# Mutating a minibinder against a bacterial tRNA methyltransferase

The starting design is a 64-residue, three-helix minibinder that sits against a bacterial tRNA (guanine-N(7)-)-methyltransferase. Nothing here was tested at the bench: all structures and effects on binding are computed predictions.

Target sequence: MSFGLSHGRKLDPGEHGITREQLPPHDAGDFDPRTLFNRPDHRLEIEIGSGKGTFLAQQASLEPGTNFLGIEWTGEFQRYAADRVRRHGLENVRVLHDDASEFIRYWCPAGIVDVIHLYFSDPWPKSRHHKRRVIQTESLVQFHRVLVPGGLVHVVTDHDQLWDWCVDHVDAASGLFMKLEFQPPGSAGEGEIIGTNFERKYRREGRPFHAMTLRKKPDAT

Starting binder: SDEDDEETEEIMRELYEAIKNADDDDERWEVAREALERADETDDEENEKTFRELIRLALEMDDD

The binder's first helix meets target M1 and F3. Its second and third helices lie against the target helix carrying E76, F77 and Y80, and the third also runs along the target's N-terminal loop. The binder's acidic tail reaches target K52, R84 and R87. Each round mutates the working design, meaning the best one so far.

## 1. L36I

Binder L36, in helix 2, rests against target T74 and F77. What does L36I do?

The calculation strongly disfavors it, and L36 stays. The variant cannot be placed reliably on the target. Isoleucine branches closer to the backbone than leucine, so it may fit this spot or the helix poorly.

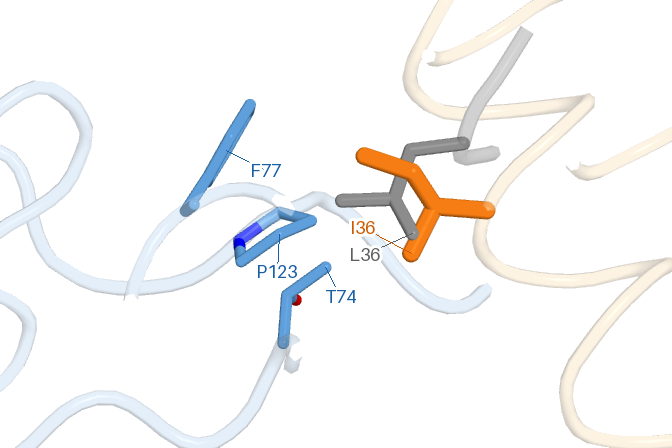
L36I near target T74, F77 and P123, with the old side chain gray, the new one orange and target residues blue. Throughout, dashed lines are the polar contacts of just the one model drawn; a bond that most other predictions lack is treated as absent in the text.

## 2. M61Q

Binder M61, at the end of helix 3, has no steady partner on the target. Does M61Q matter?

It is predicted to be helpful and joins the working design. Q61 touches target L5 and hydrogen-bonds to the backbone of S6, while binder D26 gains a salt bridge to target K52. The amide may suit the exposed loop, but contacts come and go elsewhere too, so the cause is uncertain.

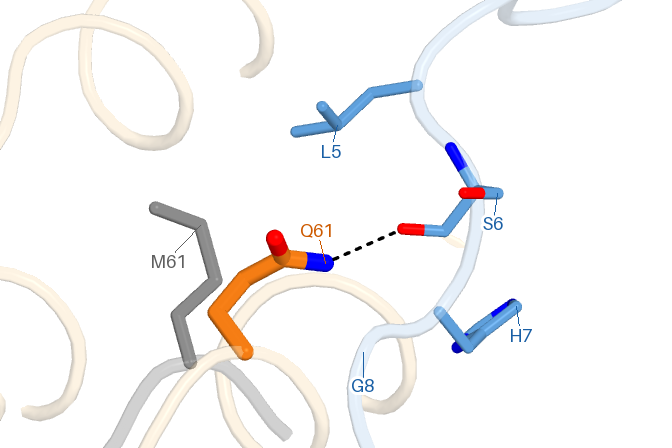
M61Q beside target L5, S6, H7 and G8.

## 3. R33D

In helix 2, binder R33 lies against target F77 and F198. How does R33D fare?

A much weaker binder is expected, so R33 remains. No dependable binding arrangement emerges. Arginine can lay its long side chain along aromatic rings, whereas aspartate probably falls short and puts a negative charge beside a nonpolar surface.

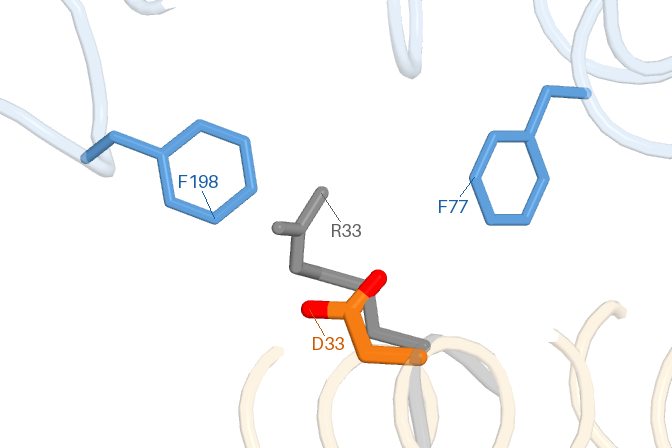
R33D, overlaid on the earlier design's pose, with target F77 and F198.

## 4. M12A

Binder M12, in helix 1, touches target M1. What follows when M12A shortens it?

The mutation is predicted to be harmless, but brings no gain and is not kept. A12 still touches target M1, although binder R13 no longer does. A small side chain seems sufficient in this setting.

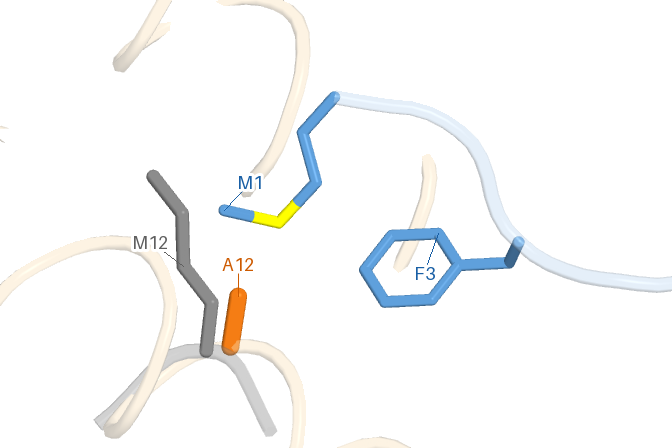
M12A beside target M1 and F3.

## 5. R56M

Binder R56, in helix 3, forms a salt bridge with target E76 and sits close to target R79. What is the effect of R56M?

The calculation favors it, and it is carried forward. M56 nestles against target L11 and E76, and binder E60 gains contacts with target K10 and L11. Relief from repulsion by the positive R79 plausibly outweighs the lost salt bridge.

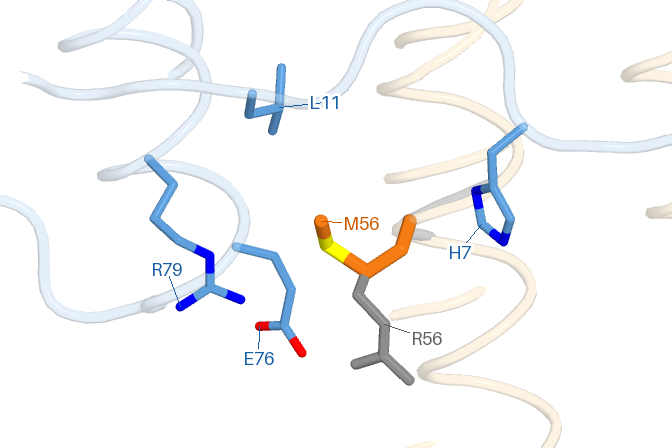
R56M among target H7, L11, E76 and R79.

## 6. M12A

With M56 in place, binder M12 still touches target M1. How does M12A fare in this setting?

This time it is predicted to be harmful, and M12 stays. A12 touches target M1 and F3, so its own contacts do not explain the result. Among other shifts, binder Y16 loses target L5 and binder D26 loses target K52. A mutation's effect can apparently depend on the rest of the design.

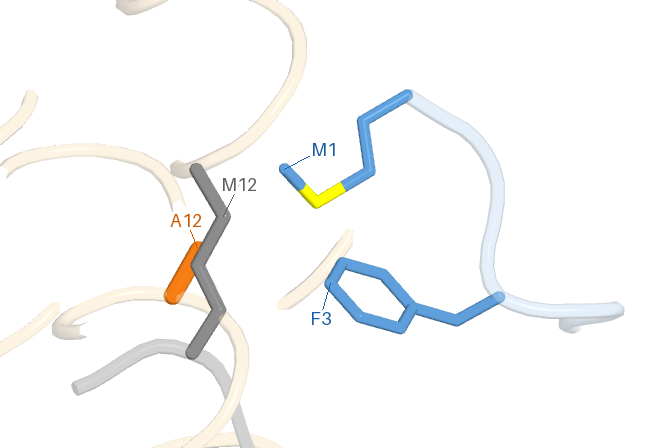
M12A with target M1 and F3.

## 7. D62M

Binder D62, in the tail, now touches target G8. What happens with D62M?

The variant is expected to be a much stronger binder and becomes the working design. M62 lies against target Y80, and its backbone hydrogen-bonds to target R9. The backbone of binder D64 also gains a hydrogen bond to Y80. A flexible, nonpolar side chain probably suits the aromatic ring better than a carboxylate and helps settle the tail.

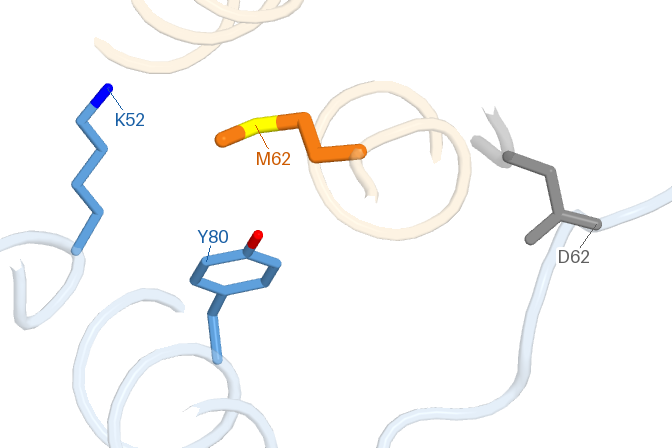
D62M with target K52 and Y80, the old binder overlaid on the new pose.

## 8. E60D

Binder E60, in helix 3, hydrogen-bonds to target H7, touches H7 and G8, and pairs backbone to backbone with R9. Does E60D, which keeps the charge, change anything?

It is disfavored by the calculation, so E60 remains. D60 touches target G8 and forms a salt bridge and a hydrogen bond with R9, but loses H7. Binder M62 and D64 lose their backbone hydrogen bonds to target R9 and Y80, respectively. The shorter side chain may gain its salt bridge at the tail's expense.

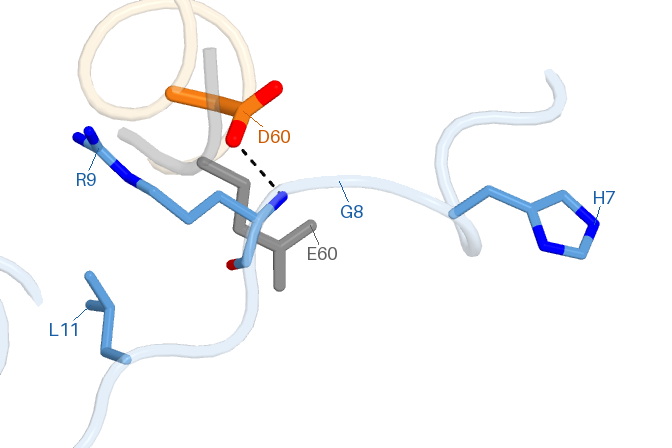
E60D beside target H7, G8, R9 and L11.

## 9. R52K

Binder R52, in helix 3, leans on target E76 and forms a salt bridge with it. How does R52K compare?

It is predicted to be very harmful and is dropped. The variant's position on the target becomes uncertain. Lysine keeps the charge but lacks arginine's flat, branched tip, whose hydrogen-bonding geometry may be needed here.

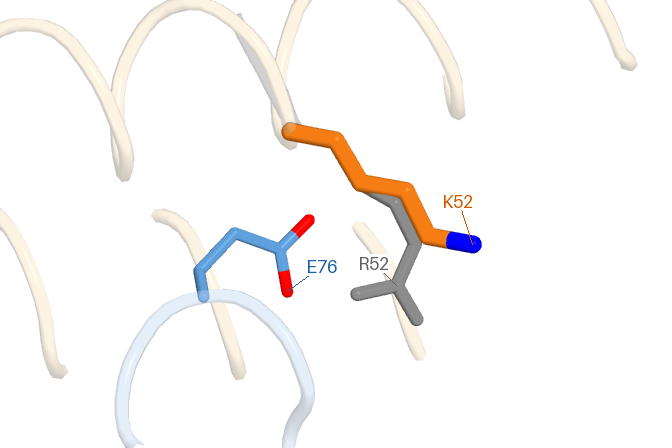
R52K, superimposed on the earlier design's pose, with target E76.

## 10. Q61L

Binder Q61 now only grazes target S6, H7 and G8. What comes of Q61L?

The calculation has no clear preference, and Q61 stays. L61 just brushes target G8, while binder E60 trades its hydrogen bond to target H7 for one to S6. With so little contact at this stage, the amide appears dispensable.

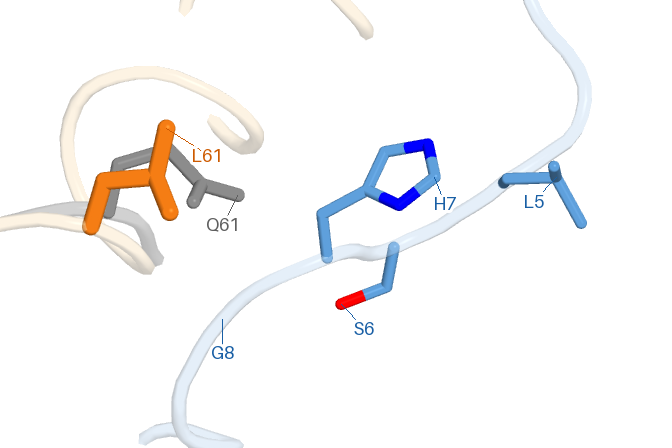
Q61L near target L5, S6, H7 and G8.

## 11. M56I

Binder M56 sits against target L11 and E76. What does the branched side chain of M56I do?

Binding is expected to be about as strong, so the working design is unchanged. I56 touches only target E76, while binder L59 picks up target L11. Like methionine, isoleucine puts no positive charge near target R79, which may be what counts.

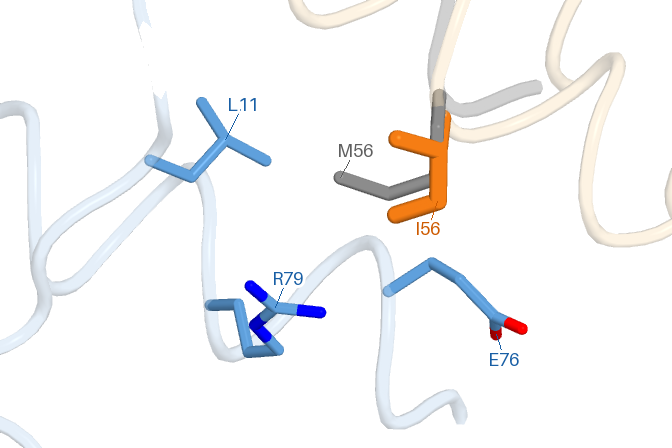
M56I with target L11, E76 and R79.

## 12. D63A

Binder D63, in the tail, makes only glancing contact with target R9, Y80 and R87. What is the result of D63A?

The calculation heavily disfavors it, and D63 is retained. No trustworthy placement is found. The sparse contacts do not explain so large an effect, although longer-range attraction between the aspartate and the two arginines might contribute.

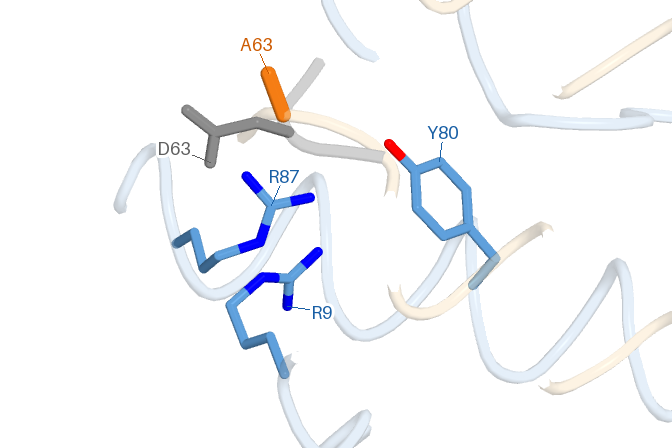
D63A, overlaid on the earlier design's pose, with target R9, Y80 and R87.

## 13. M56E

M56E puts a negative charge where binder M56 touches target L11 and E76. How does it fare?

It is predicted to be harmless but no improvement, so M56 stays. E56 exchanges those contacts for a salt bridge with target R79. Since methionine, isoleucine and glutamate fare alike, avoiding a positive charge here probably matters more than nonpolar contact.

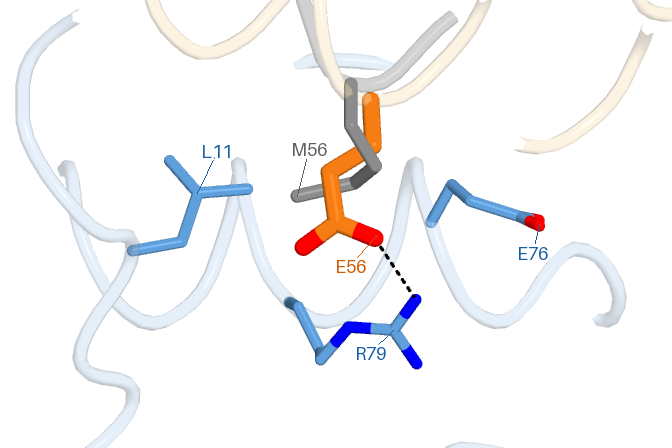
M56E with target L11, E76 and R79.

## 14. D64P

The binder's C-terminal D64 forms a salt bridge with target K52, and its backbone hydrogen-bonds to target Y80 and R87. What does D64P bring?

The variant is expected to be a far weaker binder and is set aside. The binder shifts on the target, and P64 touches target R9, R84 and R87 without the earlier polar bonds. Proline removes the side-chain charge and restricts the backbone, and either could be responsible.

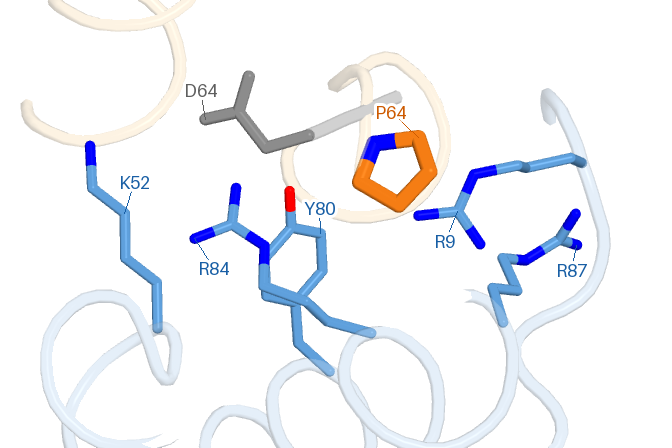
D64P among target R9, K52, Y80, R84 and R87.

## 15. D63T

Binder D63 lightly brushes target R9, Y80 and R87. What happens when D63T supplies a polar but uncharged side chain?

The mutation is predicted to be severely harmful, and D63 stays. The modelled complex is too uncertain to show new contacts. With alanine and threonine both disfavored, aspartate's charge or its influence on the tail's shape seems important.

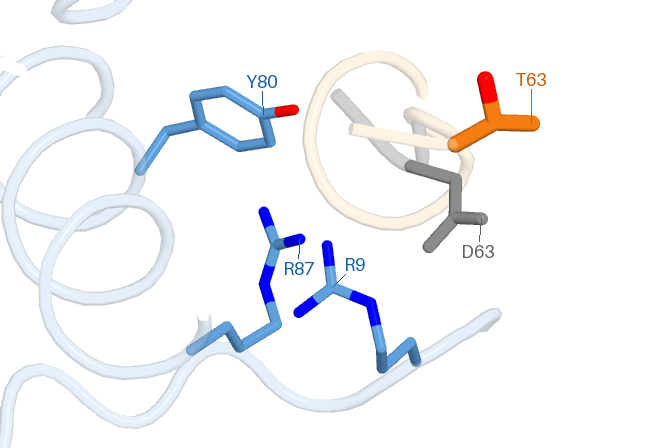
D63T, superimposed on the earlier design's pose, with target R9, Y80 and R87.

## What the target wants from a binder

The best design, from round 7, carries M61Q, R56M and D62M and is expected to be a much stronger binder than the start.

Final binder: SDEDDEETEEIMRELYEAIKNADDDDERWEVAREALERADETDDEENEKTFRELIMLALEQMDD

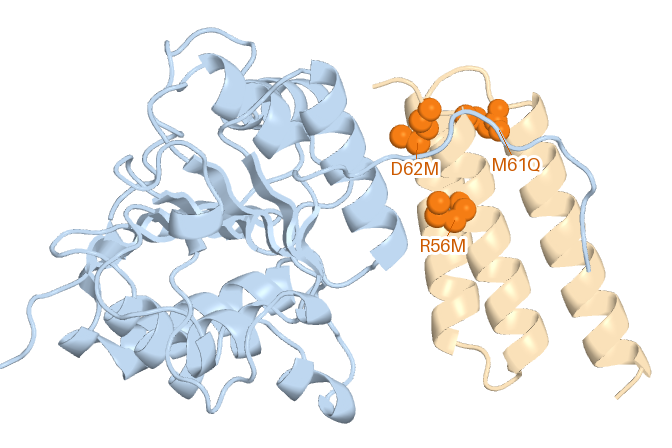
The final complex, with the target pale blue, the binder pale orange and the side chains changed by R56M, M61Q and D62M as orange spheres.

The modelled interface rests on nonpolar side chains. Binder W29, L36, I55 and L59 cover the area around target F77 and Y80, while binder M12, Y16 and L54 gather around target F3. Of these, only positions 12 and 36 were varied: the predictions favor leucine over isoleucine at 36, and methionine is the safer choice at 12.

At the binder's charged positions, the predictions favor arginine over aspartate at 33, arginine over lysine at 52 opposite target E76, and glutamate over aspartate at 60 beside target H7. In the tail, they favor methionine at 62 against target Y80, followed by aspartates at 63 and 64 near the target's basic residues.

Binder position 61 accepts glutamine or leucine, and position 56 accepts methionine, isoleucine or glutamate. The predictions argue against a positive charge beside target R79, against proline at the binder's end, and against assuming that a similar side chain or a lightly contacting position makes a mutation safe.